Client: The target is a concanavalin A-like lectin/glucanases superfamily protein from Alphaproteobacteria.

Target sequence: MEKTIWTLDSLEKIGGHAVSQEGSPKLIDTPAGKAVAFDGVEDIVYVADHPLAGAETWTIEAVFRPDGGAFEQRWLHLAEADPVNGDAQTPRTLFELRVVEGGWYSDAFTTGPGYNKALIVPENVFPLGRWYTVQQSFDGKIYRSYVDGVLQAEAEIAYVPQAAGRTAIGMRINKATPFKGAVHSLYFTRRALTPAEFQRLPEGL

Starting minibinder: MEPPMTPEERAEKVRQIEALQAELEALVASGKDDARIRELFEELFSDVAGLPFETLAEARQWQRLDEEVNETLMAWARRRQ

Co-folded model of the target and the binder:
Amino acid sequence: MEKTIWTLDSLEKIGGHAVSQEGSPKLIDTPAGKAVAFDGVEDIVYVADHPLAGAETWTIEAVFRPDGGAFEQRWLHLAEADPVNGDAQTPRTLFELRVVEGGWYSDAFTTGPGYNKALIVPENVFPLGRWYTVQQSFDGKIYRSYVDGVLQAEAEIAYVPQAAGRTAIGMRINKATPFKGAVHSLYFTRRALTPAEFQRLPEGL
Amino acid sequence: MEPPMTPEERAEKVRQIEALQAELEALVASGKDDARIRELFEELFSDVAGLPFETLAEARQWQRLDEEVNETLMAWARRRQ
Repeated sequence: MEKTIWTLDSLEKIGGHAVSQEGSPKLIDTPAGKAVAFDGVEDIVYVADHPLAGAETWTIEAVFRPDGGAFEQRWLHLAEADPVNGDAQTPRTLFELRVVEGGWYSDAFTTGPGYNKALIVPENVFPLGRWYTVQQSFDGKIYRSYVDGVLQAEAEIAYVPQAAGRTAIGMRINKATPFKGAVHSLYFTRRALTPAEFQRLPEGL
Repeated sequence: MEPPMTPEERAEKVRQIEALQAELEALVASGKDDARIRELFEELFSDVAGLPFETLAEARQWQRLDEEVNETLMAWARRRQ
């Protein structure tokens, strides 16, 4: 089994896919290579692909740094395309976060025909300004979310594979709920990985 | 498969969310029934996350609903410590 890897080291192509941008997202240097920084106001990157299209089971992993900003930030949005009604309300899977006193807490969300589930543990607050790995997975029955490979929440859902479409990074695909921070890399697997199989923080982060 | 939520369905869903939030606030104020409180938080967060919007003004309105749920949750958590 191989992971599909999207390293955010270019604003022209990510994962071999065409990229467009709005606002002024910026390439930055980290000890582990390039990342893209988002200003928490209007920065967004669109990638012309839904990397989990047709997947019956899956894992999404990210390496990112939340830097503060607004309460609600929906910073990764995988969307099925709808050429008639637009992509904002189609079947979709998101990484989200909430900024509260003391830091941030994670929110993973997936919705479509017959399923609509947010995995949120507001009591588990993590400091801002650090790099984290975050994960979410679906094993055919159970939807799970993790921070640094530690399980946060899980629920049974009747997931239906999403169709092809595109991805927004930095905000929802319709430019709501901007993220303040940086994203280094994303990993997509067509199987529910265990924590032992998750990507570690790159050395130096 | 499912058609987009109509304006009437959206308004009804918002009313349902507001009713659940009112129940949540009452239970948190009473200090009773923690299991029901947990169920309401989970349902409310999922419901608000799934609300469609056509404008940024609607998006901000839904964000305020989400903030209200979170404020109630944090109040409940602090009182239990």

Consultant: All structures and binding outcomes here are computed predictions, not measurements.

Client: In the first round, is R38S+E42D deleterious to binding? In the binder's second helix, R38 forms a salt bridge with target E123, and E42 grazes target K117.

Consultant: Yes, it is predicted to be deleterious, and no reliable pose emerges. Serine cannot make that salt bridge, a plausible cause. The starting design remains the parent sequence.

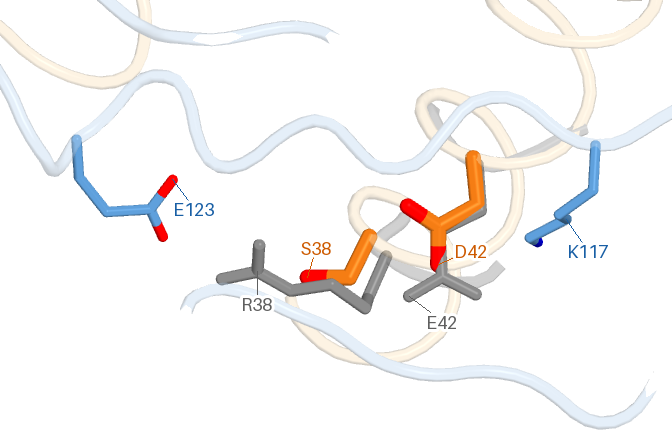
R38S+E42D near target K117 and E123, with old side chains gray, new ones orange and target residues blue. Dashes in these pictures mark polar contacts in a single prediction; the discussion ignores those that don't recur across predictions.

Client: Does F45G+G50W reduce affinity? In the same helix, F45 rests on target I120 and P122, while G50 skims target R92, F109 and N116.

Consultant: No, predicted affinity stays about the same, and the parent sequence stands. The binder sits differently, with W50 against target R172 and G45 brushing target N116. New packing may offset the lost phenylalanine.

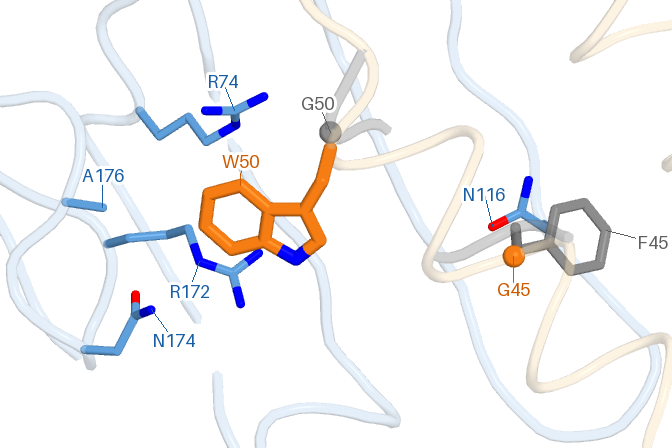
F45G+G50W near target N116 and R172, with the old binder laid onto the new pose.

Client: Tell me whether D66S+E67G affects binding. Both third-helix residues lie against target F71, and D66 pairs with target R98 while sitting near the like-charged E72.

Consultant: It seems to: predicted binding weakens sharply, with no dependable pose. Removing a salt bridge and putting flexible glycine in a helix could both hurt.

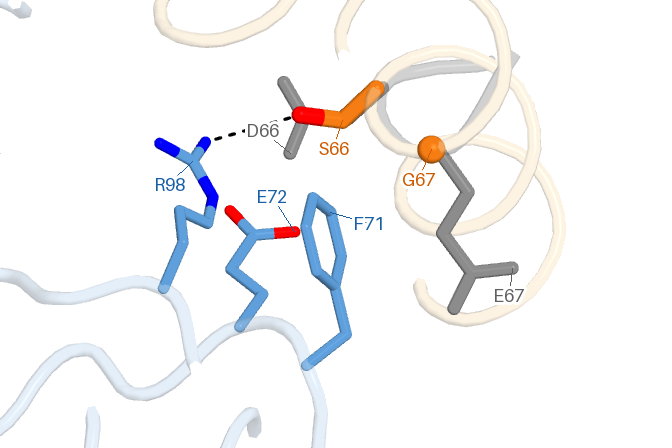
D66S+E67G near target F71, E72 and R98.

Client: What would you expect from F45S+N70H? F45 covers target I120 and P122; N70, in the third helix, touches target F71 and hydrogen-bonds to target Y105.

Consultant: Probably much stronger binding, so this becomes the parent sequence. H70 keeps those contacts and adds target R98 and I120, while S45 only brushes the surface. Binder A77 gains target E123, though the loop at P52 and F53 loses some packing. Histidine's ring may fill this site better while still hydrogen-bonding, but the replacements share the credit.

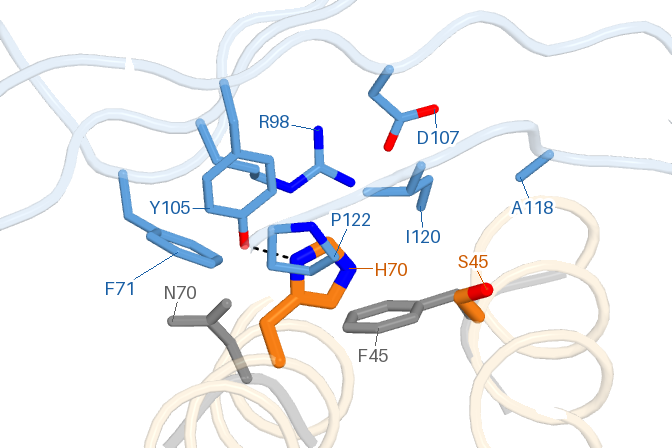
F45S+N70H near target F71, R98, Y105 and I120.

Client: Does R38H+A49Y make the binder stickier? R38 pairs with target E123; A49, in the second helix, meets target F109 and bonds through its backbone to target R74.

Consultant: No, far less sticky in the prediction, with no convincing pose. Tyrosine may be too large here, and histidine is a poor substitute in a salt bridge.

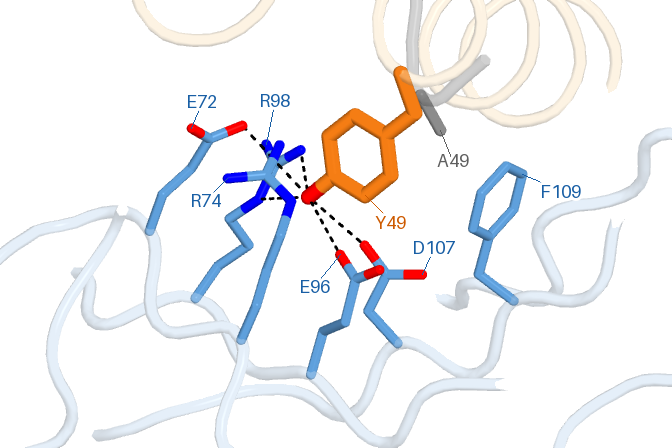
A49Y near target R74, E96, R98, D107 and F109.

Client: Classify the effect of M1R+G50N+W76Y on binding. All start with faint contacts: M1 with target E80, D82 and P91, G50 with target R92, F109 and N116, and W76 with target E123.

Consultant: Greatly decreased, as modelled, and the pose is uncertain. Such light contacts don't explain the loss.

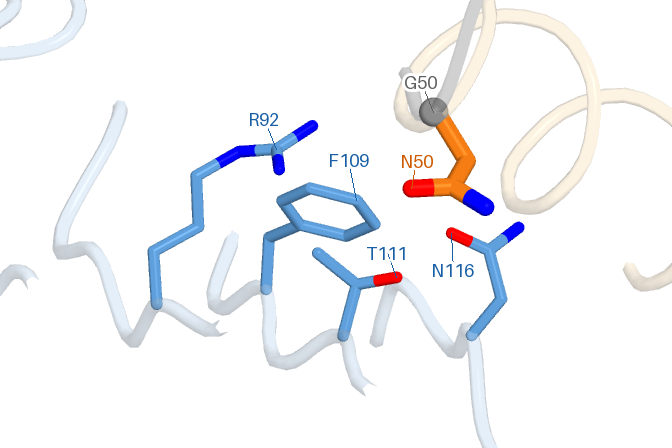
G50N near target R92, F109 and N116, with the variant laid onto the earlier pose.

Client: Is P52V+Q63N deleterious? The binder's loop residue P52 now just grazes target Q89, and Q63, in the third helix, skims target E72 and T177.

Consultant: Yes, it is predicted to be severely deleterious, leaving no trustworthy pose. The contacts offer little explanation, though proline may hold the loop in shape.

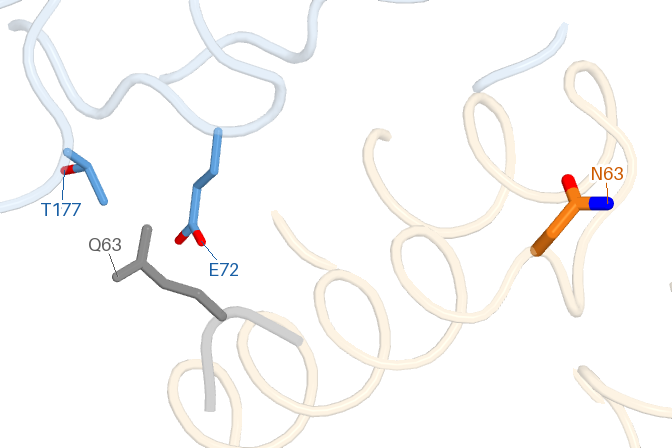
Q63N near target E72 and T177, with the variant laid onto the earlier pose.

Client: Does A49H+G50A reduce affinity? A49 touches target F109 and R74, and G50 lies loosely by target R92, F109 and N116.

Consultant: No, it raises predicted affinity and gives the new parent sequence. H49 keeps the backbone bond to target R74, hydrogen-bonds to target E96, R98 and D107, and nestles against F109 and A118. The A50 backbone bonds to target Q89, and the binder's loop regains packing. Histidine can donate and accept hydrogen bonds, which likely suits this charged patch, while alanine may steady the helix.

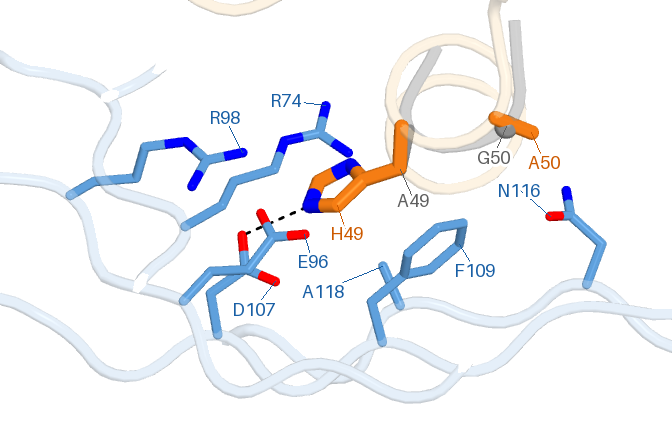
A49H+G50A near target E96, R98, D107 and F109.

Client: Tell me whether E2Q+E67L+M74R affects binding. E2 brushes target P113; in the third helix, E67 lies on target F71 and M74 on target P122.

Consultant: It seems to: predicted binding improves, and the parent sequence takes all three. Binder R74 spans target V100, Y105 and P122, while L67 and Q2 keep their predecessors' partners. Arginine's long side chain may cover more surface, and leucine probably suits an aromatic neighbor better than glutamate does.

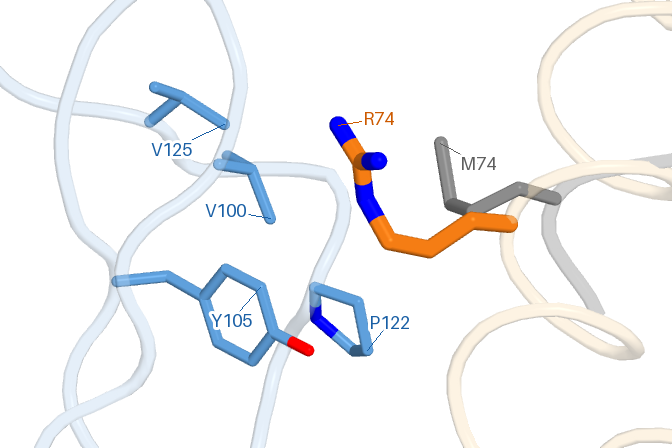
M74R near target V100, Y105 and P122.

Client: What would you expect from H49F+R74K? H49 bonds to target E96, R98 and D107, and binder R74 covers target V100, Y105 and P122.

Consultant: Probably much weaker binding, and no pose is credible. Phenylalanine cannot make histidine's side-chain hydrogen bonds, and lysine lacks arginine's flat tip; either could matter.

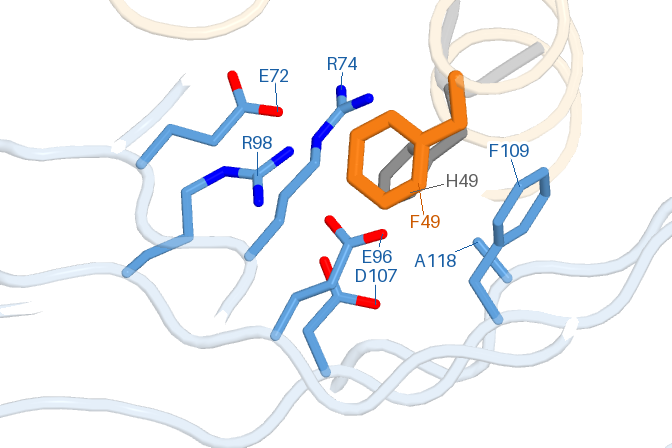
H49F near target E96, R98, D107 and F109.

Client: Does F41L+R74G make it stickier? F41, in the second helix, now sits on target I120 and P122, and binder R74 reaches P122 too, along with V100 and Y105.

Consultant: No, it is modelled as far less sticky. L41 makes no lasting contact and G74 hardly reaches target P122. Both probably uncover hydrophobic surface.

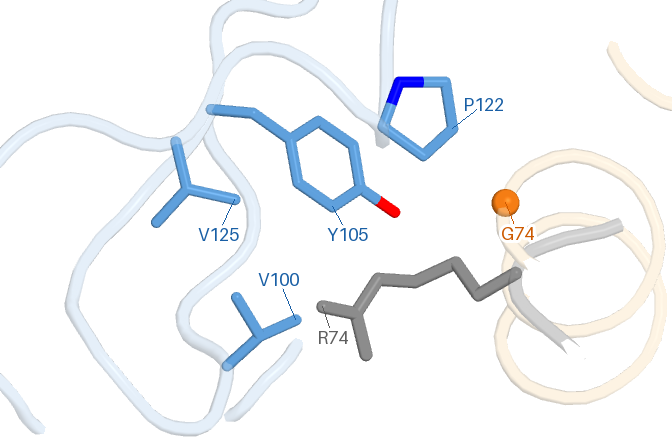
R74G near target V100, Y105 and P122.

Client: Classify F41I+S46M+Q63H. F41 lies on target I120 and P122, S46 hydrogen-bonds to target N116 and the A118 backbone, and Q63 touches target T177.

Consultant: Predicted binding is greatly decreased. H63 gains a bond to target E72, but I41 loses touch, M46 drops the A118 bond, and binder R38 loses its salt bridge. The aromatic ring at 41 and small hydroxyl at 46 may be hard to replace.

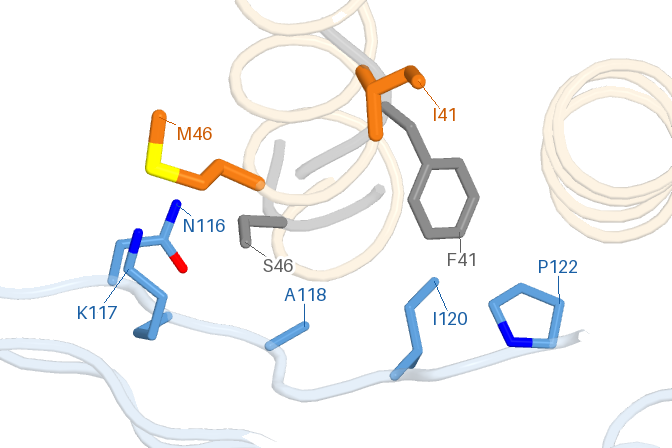
F41I+S46M near target N116, A118, I120 and P122.

Client: Is S45I+R74E deleterious? S45 skims target I120, and binder R74 lies across target V100, Y105 and P122.

Consultant: Yes, heavily so in the prediction. I45 packs against target I120, but E74 scarcely meets arginine's partners, and the bridge from binder R38 disappears. A shorter, acidic side chain probably covers this patch poorly.

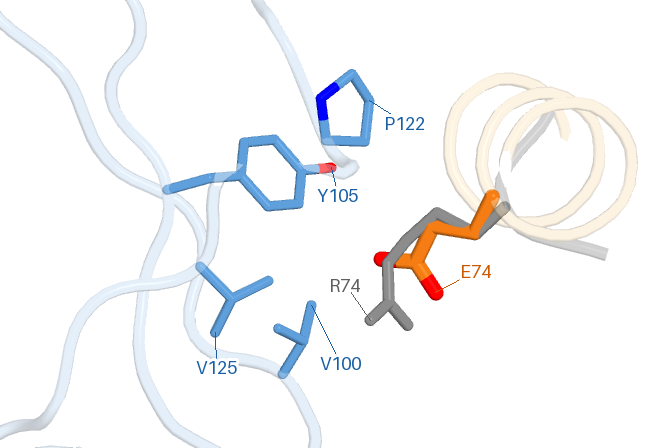
R74E near target V100, Y105 and P122.

Client: Does R38M+S46W+R74I reduce affinity? R38 pairs with target E123, S46 bonds to target N116 and A118, and binder R74 covers the target's Y105 patch.

Consultant: Yes, computed affinity falls steeply. The binder shifts, M38 and I74 have no stable partners, and W46 only grazes the charged patch around target R98. Tryptophan's bulk may force the move.

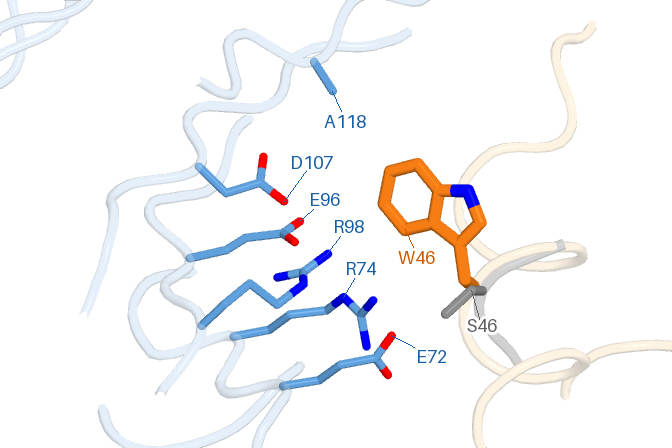
S46W near target E96, R98, D107 and A118, with the old binder laid onto the new pose.

Client: Tell me whether Q2V+H49E+A77R affects binding. Q2 brushes target P113, H49 bonds to target E96, R98 and D107, and A77 touches target E123.

Consultant: It seems to: predicted binding weakens greatly, in a different pose. E49 forms a salt bridge with target R74 but sits near target E96, where repulsion may hurt. V2 loses contact, and R77 just grazes target K175.

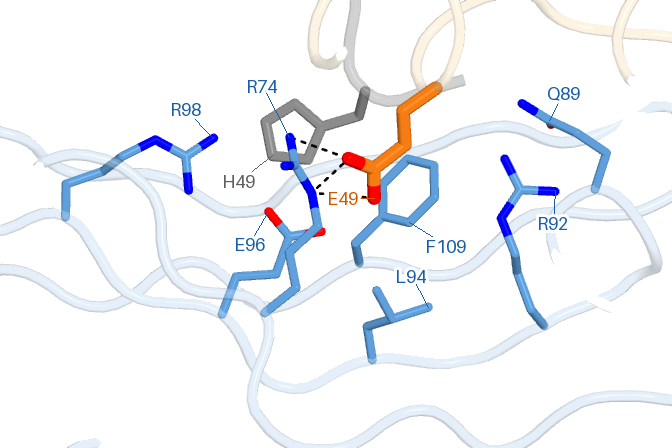
H49E near target R74, E96, R98 and F109.

Client: What would you expect from Q63L+L73E+R74V? Q63 touches target T177, L73 rests on target P122, and binder R74 spans target V100, Y105 and P122.

Consultant: Probably much weaker binding. V74 loses those contacts, L63 only skims target E72, and E73 stays on P122 but brings negative charge near target E123. Lost packing and repulsion are both plausible causes.

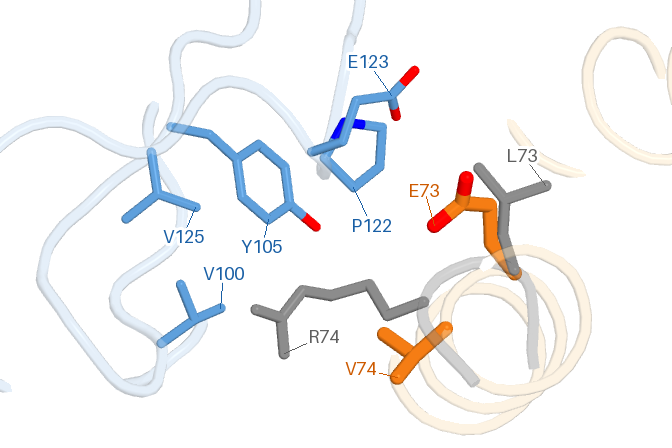
L73E+R74V near target Y105, P122 and E123.

Client: Does A59P+D66V make it stickier? In the third helix, A59 brushes target A176, and D66 lies against target E72 and pairs with target R98.

Consultant: No, it is predicted to be far less sticky. P59 makes no steady contact, and V66 meets target F71 but cannot pair with R98. Binder H70 also loses F71 and R98. The missing bridge may be responsible, or proline may distort the helix.

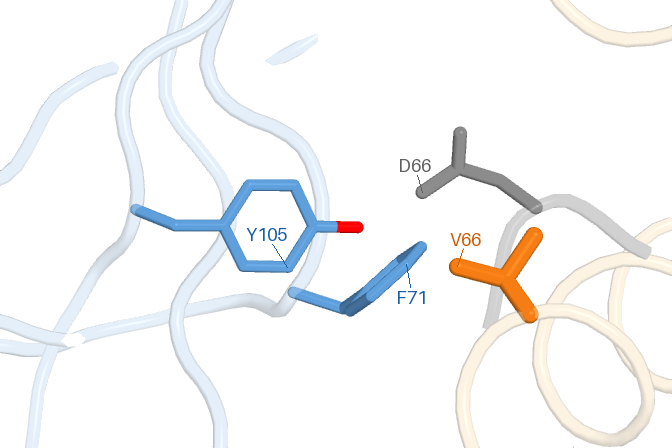
D66V near target F71 and Y105, with the old binder laid onto the new pose.

Client: Which design is best overall?

Consultant: The one carrying E2Q+F45S+A49H+G50A+E67L+N70H+M74R. It is predicted to bind far better than the start, with a confidently modelled interface.

Its sequence: MQPPMTPEERAEKVRQIEALQAELEALVASGKDDARIRELFEELSSDVHALPFETLAEARQWQRLDLEVHETLRAWARRRQ

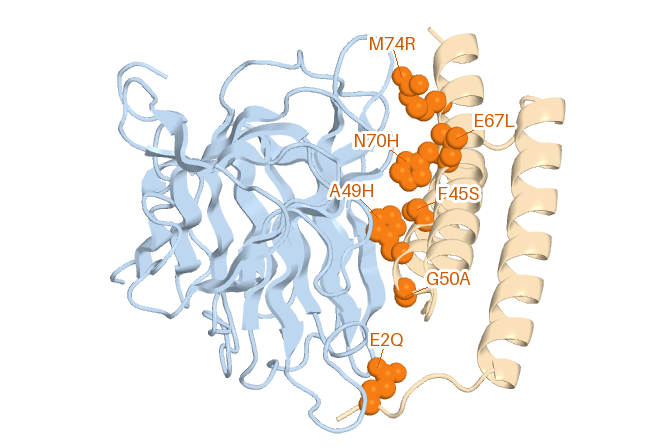
The whole final complex, with the target pale blue, the binder pale orange and side chains that differ from the start as orange spheres.

Client: What does this target want from a binder?

Consultant: Replacements always come in groups here, so single-position preferences are inferences. The predictions favor histidine at binder position 49 for target E96, R98 and D107, and at 70 for target F71 and Y105. They favor covering the target's V100, Y105, I120 and P122 surface with aromatic F41, hydrophobic L73 and long R74, and placing L67 on target F71. Binder R38 and D66 supply salt bridges to target E123 and R98, small polar S46 bonds to target N116 and A118, and the loop's P52 and F53 rest on target Q89 and the R172 region.

The predictions disfavor phenylalanine, tyrosine or glutamate at binder position 49, bulk at 46, smaller aliphatic residues at 41, shorter side chains at 74, acid at 73, and giving up either of those salt bridges.